# Changing a nanobody against a Colwellia PqqD family protein

The target is a PqqD family protein from Colwellia, or possibly one domain of it.

Target sequence: MNSFTNREQITIPQQFALRSWVSLEPGLEENEWVLIDNRSGAICTCNDSAGVLLVALQNGTTCDQLADALTSRFDVSVIEARQDALLFIQQLSGTGFVYENF

Starting nanobody, numbered sequentially along the chain: QVQLQESGGGLVQAGGSLRLSCAASGSTKSIQYYGWYRQAPGKQRELLASIINIGFIYYADSVKDRFTISRDNAKNTVYLQINSLKPEDTAVYYCNSAYVDDDGVLYSYWGQGTQVTVSS

Folding the sequences together gives this model.
């Protein structure tokens, strides 16, 4: 079977935060951070430039707040930042790192 | 449209390593996500590792100490280095890419897969 395209409308949570069993640790490399799901063992890593997003996740955040953090940190438009935030939330929600709509 | 071509699979002895590649062609500038999945016979397809354009990288527990995802933007290629291979790693490995458009619609694309077979 050849490759295929899948399309769906993204539904985003209003608020989300890290689950209580997810920890933030320094990574093995300099300027690296790691999120660890201490129940499943799954991990997510990022560099220091994404660190503002990690602070937002620890305290609870919204898609708009993540987009604002991205525009302050990266050379991206507001539209692009919102698209990136949506996909980031989808990545984390599918992995179980976050809980939503509190 | 995006087309994905996986390569680098094959037969390898337990303890060995392979480097899987996924070359993307077409409208690649909009891609925001790459993921590597695998599916063994009779099993559900599982996410192994993923990377998004803002620098976040995910690893599932089953592979986090042995697999490494990386990206070469100049070549529009994502890699999965798979080390310390075990017979239970035998599966078809799939590349997935995705982006979200201005209207909030997710588009994702799958390659045809590359077989990895680990002999004991």
């Amino acid at each position: 079977m050849n490759s295929f395209t899948n399309r769906e409308q993204i539904t985003i949570p209003q608020q989300f935060a890290l689950r209580s069993w997810v920890s933030l640790e320094p990574g093995l490399e300099e300027n690296e951070w790691v999120l660890i799901d201490n129940r499943s063992g799954a991990i997510c890593t990022c560099n220091d430039s994404a660190g503002v997003l990690l602070v937002a996740l620890q305290n609870g955040t919204t898609c708009d707040q993540l987009a604002d953090a991205l525009t302050s940190r990266f050379d991206v438009s507001v539209i692009e930042a919102r698209q990136d935030a949506l996909l980031f939330i989808q990545q984390l929600s599918g992995t179980g790192f976050v809980y939503e709509n509190f | 449209q995006v087309q994905l071509q996986e390569s680098g699979g094959g037969l390898v002895q337990a303890g060995g390593s392979l480097r899987l590649s996924c070359a993307a062609s077409g409208s690649t500038k909009s891609i925001q996500y790459y993921g590597w999945y695998r599916q063994a016979p009779g099993k559900q397809r599982e996410l192994l590792a993923s990377i998004i354009n803002i620098g976040f990288i995910y690893y599932a527990d089953s592979v986090k100490d042995r697999f490494t995802i990386s990206r070469d933007n100049a070549k529009n290629t994502v890699y999965l280095q798979i080390n310390s291979l075990k017979p239970e790693d035998t599966a078809v490995y799939y590349c997935n890419s995705a982006y979200v458009d201005d209207d909030g619609v997710l588009y994702s694309y799958w390659g045809q897969g590359t077989q990895v077979t680990v002999s004991s």

Every structure and outcome here comes from computation, and none from measurement.

## 1. Ile51Ser

Should Ile51Ser, in the nanobody's CDR2, go into affinity maturation? It is optional, as predicted binding seems unaffected. Isoleucine and serine both just graze target Gln91, so there is probably little contact to lose. The starting design remains the reference, the best design so far, on which each mutant is built.

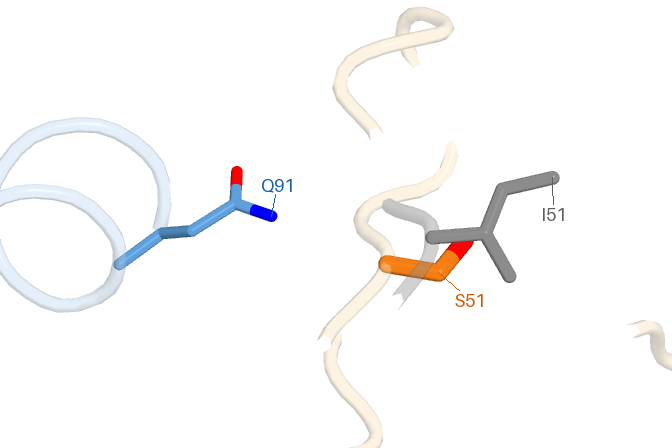
Ile51Ser beside target Gln91, with the old side chain in gray, the new one in orange and target residues in blue. The close-ups each come from a single predicted structure, whose polar contacts are dashed; the description keeps to bonds found in a majority of the models.

## 2. Ser108Asp

Is Ser108Asp, in CDR3, a gain, a loss or neutral for binding? It is a predicted loss, and the reference stands. Aspartate keeps serine's backbone hydrogen bond to target Asn6 and also rests against that residue. These local contacts do not explain the drop, though binder Asn53 does lose its hydrogen bond to target Asp84.

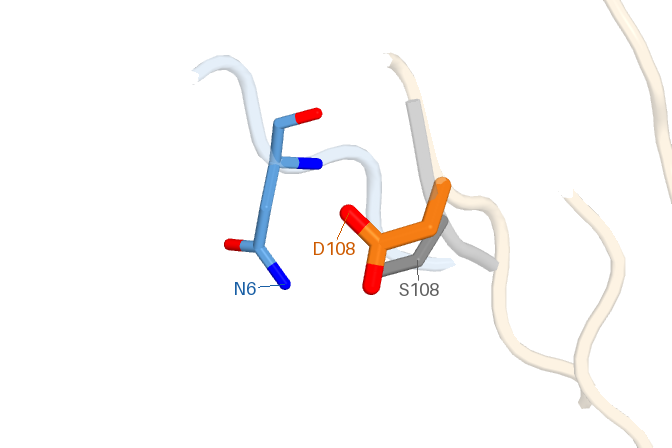
Ser108Asp beside target Asn6.

## 3. Phe56Tyr

How is binding affected by Phe56Tyr, in CDR2? Negatively, by prediction, so phenylalanine stays. Phe56 sits among target Cys44, Cys46, Ala50, Leu53, Leu54 and Phe88. Tyrosine gains a backbone hydrogen bond with target Ser49 but loses Cys44 and both leucines. Its hydroxyl probably suits this nonpolar pocket poorly.

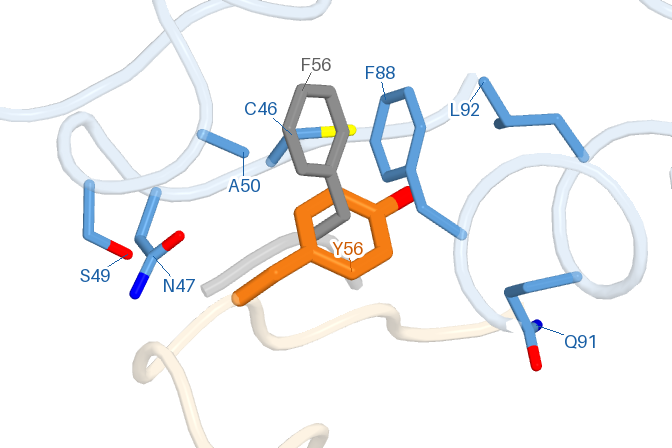
Phe56Tyr among target Cys46, Ser49, Ala50 and Phe88.

## 4. Val105Thr

Does Val105Thr, in CDR3, improve binding, or is it a liability? Neither is predicted, and the reference is unchanged. Valine only brushes target Arg7, Glu8 and Gln9, while the similarly shaped threonine hydrogen-bonds to Gln9. Such a bond may merely replace one made with water.

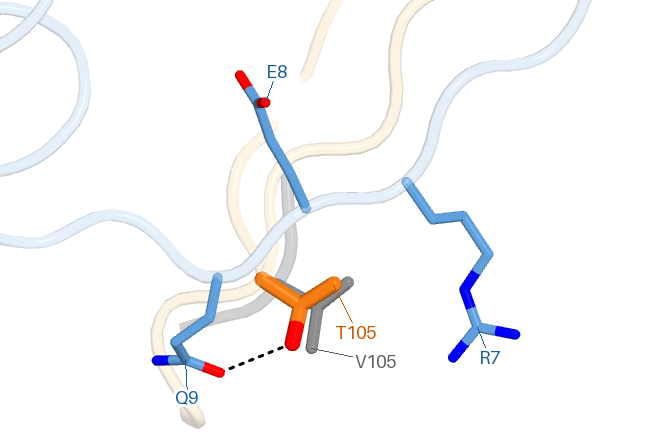
Val105Thr near target Arg7, Glu8 and Gln9.

## 5. Leu106Gln

Could you tell me whether Leu106Gln, in CDR3, improves affinity? No, predicted affinity drops, and leucine is retained. The backbone hydrogen bond to target Glu8 survives, but leucine's side-chain contacts with target Glu8 and Ile10 disappear. Binder Phe56 also loses part of its pocket, so the cost may not arise at position 106 alone.

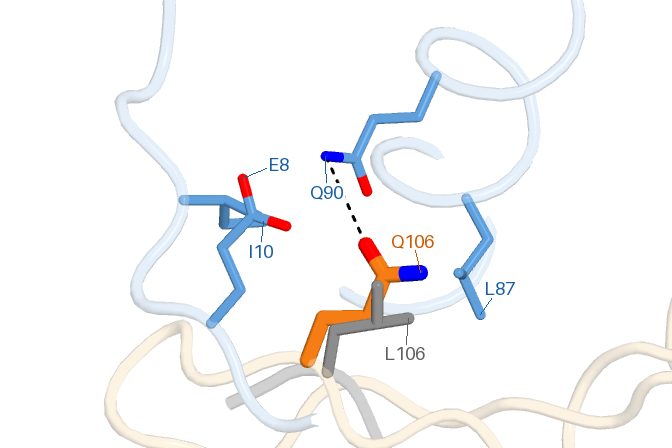
Leu106Gln near target Glu8 and Ile10.

## 6. Ser50Gly

Does Ser50Gly, in CDR2, belong in the maturation round? It can go either way, since modelled binding holds level, and the reference keeps serine. Ser50 hydrogen-bonds to target Gln91, whereas glycine makes no lasting contact. Binder Tyr33 now leans on Gln91 and CDR2 gains backbone bonds to target Asn47, which may compensate.

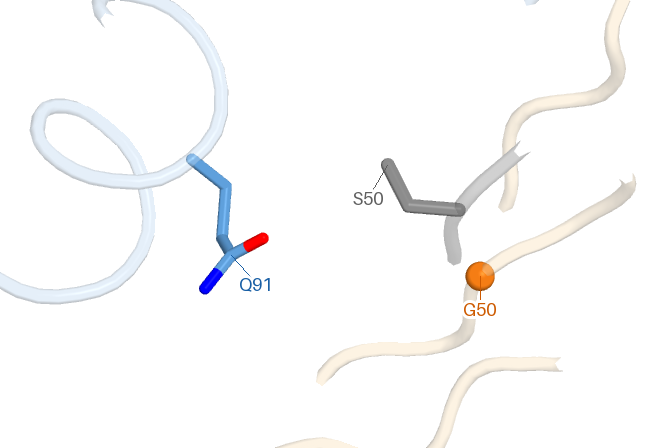
Ser50Gly beside target Gln91.

## 7. Phe56Asp

Would you call Phe56Asp a gain, a loss or neutral? It is a large predicted loss and is discarded. The mutant has no reliably modelled pose, so its contacts cannot be read. The likely problem is the cost of burying a charge where the ring met the target's cysteines, leucines and Phe88.

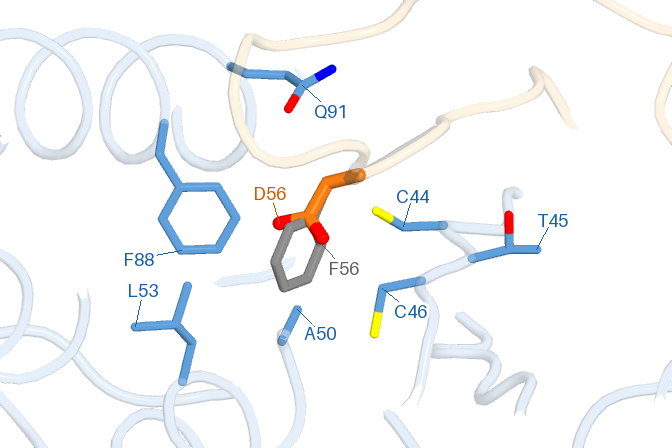
Phe56Asp laid onto the earlier design's pose, among target Cys44, Cys46, Leu53 and Phe88.

## 8. Phe56Leu

What does Phe56Leu do to binding? The predicted effect is positive, and this mutant becomes the reference. Leucine keeps target Cys44 and Phe88, trading the ring's other partners for Gln91 and Leu92. Nearby, binder Ile54 gains a backbone hydrogen bond to target Ala50. A smaller side chain that is still nonpolar may let CDR2 settle more comfortably.

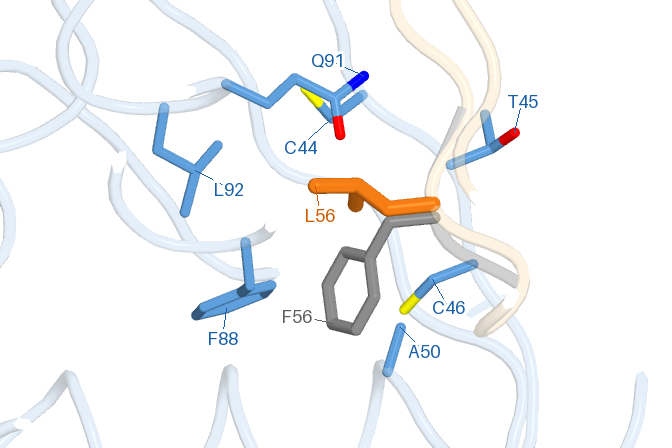
Phe56Leu among target Cys44, Phe88, Gln91 and Leu92.

## 9. Ile52Phe, Leu56Phe and Asp102Glu

Do Ile52Phe and Leu56Phe in CDR2, with Asp102Glu in CDR3, help or hinder binding? Together they are a predicted liability, and none is kept.

Phe52 adds target Leu87 to isoleucine's contacts with Phe88 and Gln91. Phe56 keeps target Phe88 but swaps Cys44, Gln91 and Leu92 for Cys46, Ala50 and Leu54. Glu102 lies against target Ile79, giving up aspartate's hydrogen bond to Gln83. Undoing the favorable Leu56 plausibly contributes, but the three effects cannot be separated.

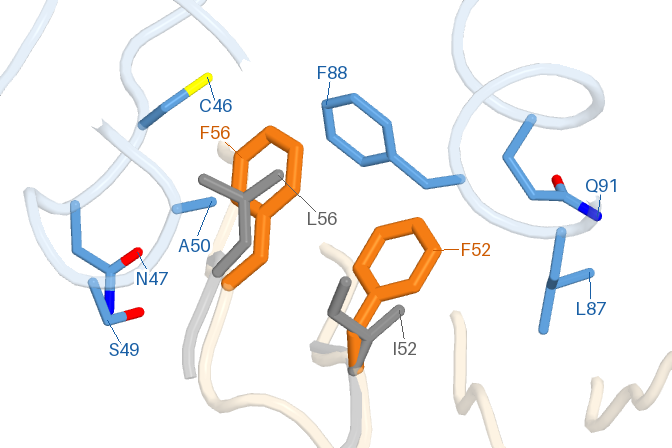
Leu56Phe and Ile52Phe near target Ala50, Leu87 and Phe88, with the old binder laid onto the new pose.

## 10. Val100Leu

Might Val100Leu, in CDR3, raise affinity? Yes, computed affinity improves, and Leu100 joins Leu56 in the reference. Valine touches target Gln83 and Leu87. Leucine instead reaches Ile10, Gln83 and Leu86, and adds a backbone hydrogen bond with Gln83. Its extra length seems to help it fill the space between the target's N-terminal segment and this helix.

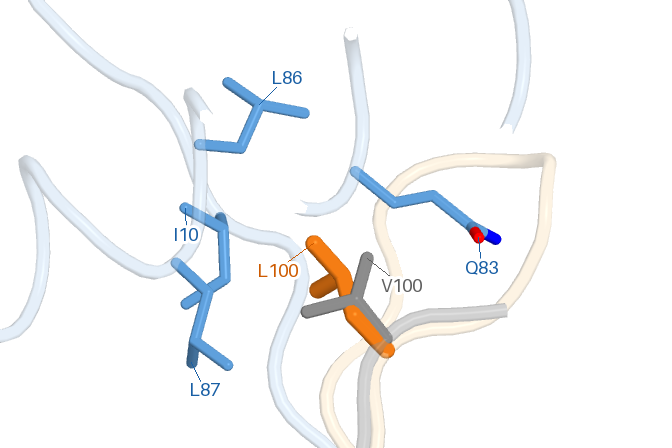
Val100Leu among target Ile10, Gln83, Leu86 and Leu87.

## 11. Tyr109Gly

Should Tyr109Gly, in CDR3, go forward to maturation? No, it is predicted to undermine binding. Tyrosine lies against target Thr5, while glycine only skims Asn6. Removing the ring and making the backbone more flexible probably loosens the loop, and binder Leu100 also loses target Ile10.

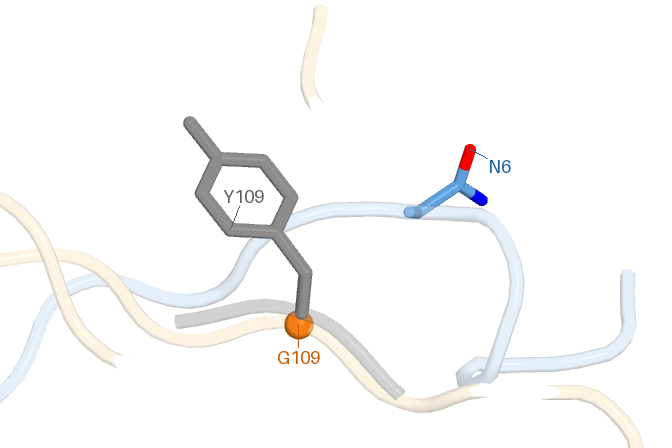
Tyr109Gly near target Asn6, with the old binder laid onto the new pose.

## 12. Ile52Phe, Gly104Lys and Leu106Arg

Does Ile52Phe in CDR2, with Gly104Lys and Leu106Arg in CDR3, count as a gain, a loss or neutral? It is a predicted gain, and all three enter the reference.

Phe52 keeps target Leu87 and Phe88 but leaves Gln91. Lys104 preserves glycine's backbone bonds with target Gln9 and Ile10. Arg106 holds the backbone bond to target Glu8 while losing Ile10, so leucine's contact there is not indispensable.

The pose shifts, with new hydrogen bonds from binder Gln32 to target Gln83 and from binder Tyr33 to target Gln91. Added positive charge may suit this acidic target, but neither basic residue forms a salt bridge, and no single change can be credited.

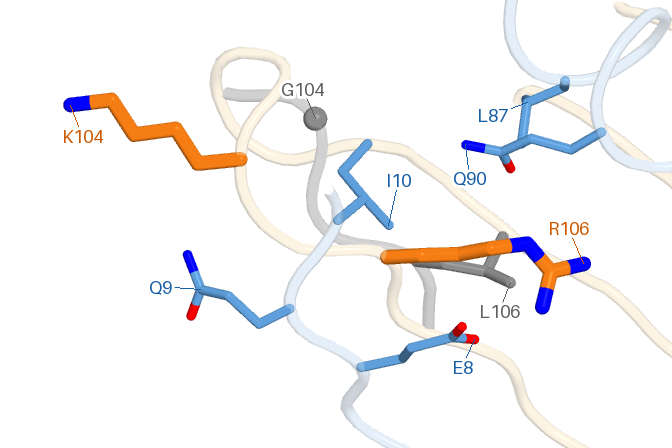
Leu106Arg and Gly104Lys along target Glu8, Gln9 and Ile10.

## 13. Asn53Asp

How does binding respond to Asn53Asp, in CDR2? Very negatively, in the prediction, so asparagine stays. Asn53 hydrogen-bonds to target Glu80 and makes a backbone bond with Asp84. Aspartate holds neither, and the pose moves. The two side chains are nearly the same size, which points to repulsion from the target's two acids.

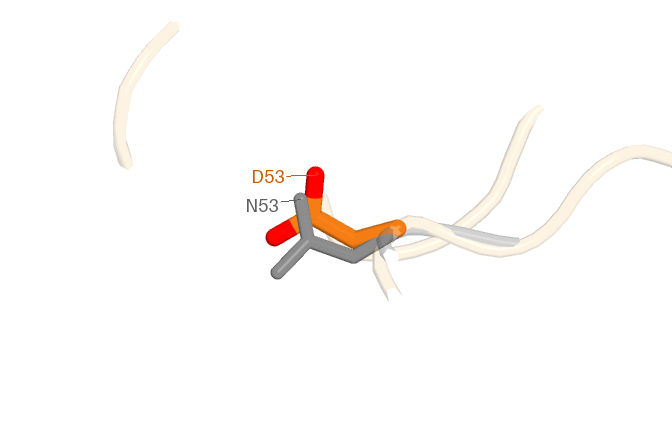
Asn53Asp with the old binder laid onto the new pose, where no target residue is near enough to be drawn.

## 14. Phe52Tyr

Is Phe52Tyr, in CDR2, an improvement or a liability? It is predicted to be neutral, and the reference keeps phenylalanine. Tyrosine retains target Leu87 and Phe88, touches Asp84 and hydrogen-bonds to Gln91. Unlike position 56, this site seems to have room for a hydroxyl, though the bond brings no evident benefit.

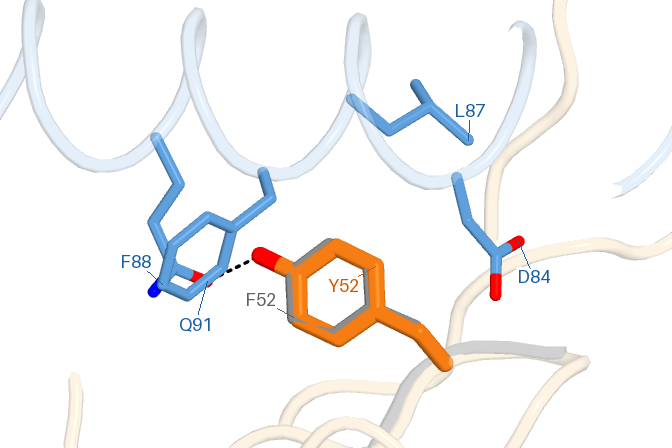
Phe52Tyr among target Asp84, Leu87, Phe88 and Gln91.

## 15. Phe52Tyr, Ile54Lys and Leu100Ile

Could you say whether Phe52Tyr and Ile54Lys in CDR2, with Leu100Ile in CDR3, improve affinity? No, predicted affinity falls sharply, and the reference stands.

Tyr52 again adds a bond to target Gln91. Ile100 keeps target Leu86 and Leu87, adding Ile10 and a backbone bond with Gln83. Lys54 keeps target Val76, touches Phe74 and forms salt bridges with Glu80 and Asp84, but loses isoleucine's contact with Leu70 and its backbone bond with Asp84.

Since Tyr52 alone is neutral, suspicion falls on the other two changes or on the combination. Lysine may pay too much for entering a partly nonpolar site, and isoleucine's branching may fit worse than leucine's, but neither is tested alone.

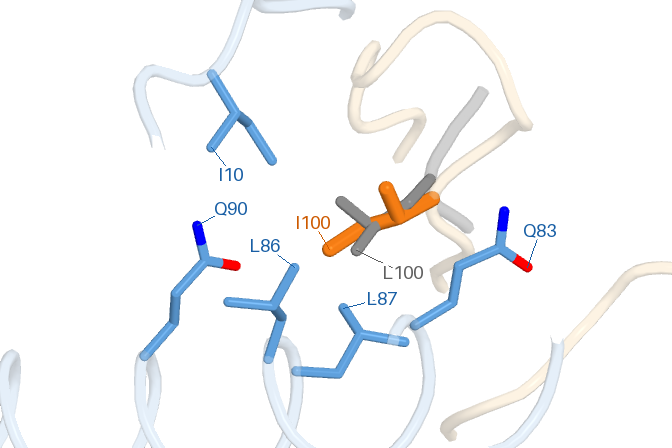
Leu100Ile among target Ile10, Gln83, Leu86 and Leu87.

## 16. Asn53Phe

Is Asn53Phe worth taking into maturation? It is optional, with predicted binding about the same, and the reference is unchanged. The ring rests on target Glu80 in place of asparagine's hydrogen bond, and the backbone bond with Asp84 persists. Tolerance of so different a side chain suggests that charge is what sets Asp53 apart.

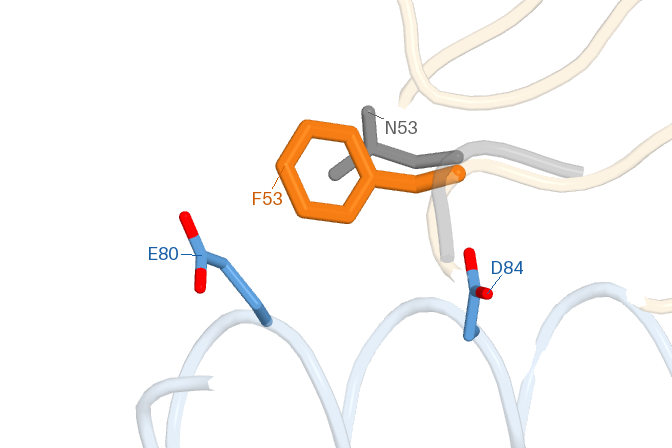
Asn53Phe beside target Glu80 and Asp84.

## 17. Ile57Ser

Is Ile57Ser, in CDR2, a gain, a loss or neutral? It is neutral by prediction, so isoleucine stays. Both backbone bonds with target Asn47 remain, and a serine hydrogen bond replaces isoleucine's packing against that residue. The main chain appears to do most of the work here.

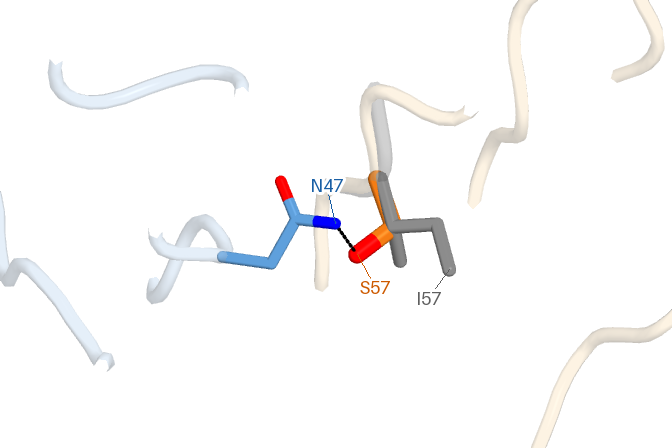
Ile57Ser beside target Asn47.

## The best design and what the target favors

The best design is mutant 12, carrying Ile52Phe, Phe56Leu, Val100Leu, Gly104Lys and Leu106Arg. It is predicted to bind far better than the start, with a confidently modelled interface.

Final sequence: QVQLQESGGGLVQAGGSLRLSCAASGSTKSIQYYGWYRQAPGKQRELLASIFNIGLIYYADSVKDRFTISRDNAKNTVYLQINSLKPEDTAVYYCNSAYLDDDKVRYSYWGQGTQVTVSS

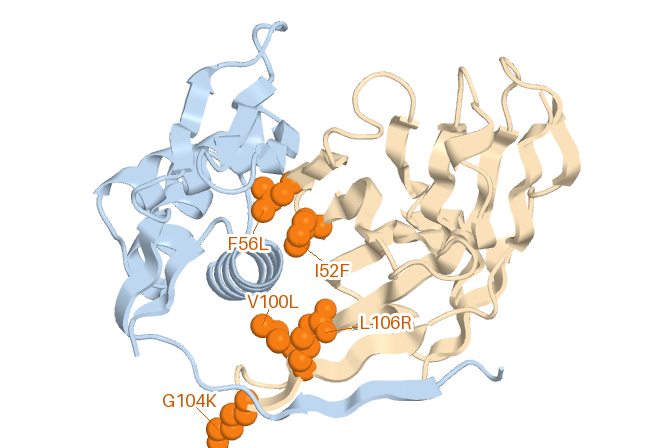
The whole final complex, with the target in pale blue, the binder in pale orange and side chains that differ from the start as orange spheres.

The predictions favor a nonpolar core held between two stretches of backbone pairing. Binder positions 104, 106 and 108 run along target Asn6 to Ile10, while 57, 59 and 61 pair with the target strand from Ile43 to Asn47. Side chains at 57 and 105 can be small and polar, but Tyr109 is best kept over target Thr5. Lys104 and Arg106 are supported only in combination with Phe52.

In the core, the predictions prefer leucine at binder 56, against target Ala50 and Phe88, and leucine over valine at 100, against target Leu86 and Leu87. Either phenylalanine or tyrosine serves at 52, over target Leu87 and Phe88. Isoleucine is the safer choice at 54, beside target Leu70 and Val76, and position 53 suits an uncharged residue facing target Glu80 and Asp84.

The predictions argue most strongly against aspartate at binder 53 or 56, and against combining Tyr52, Lys54 and Ile100. They also disfavor Tyr56, Gln106, Asp108 and Gly109. Extra hydrogen bonds or salt bridges are not enough to predict better binding, especially when nonpolar packing is given up to make them.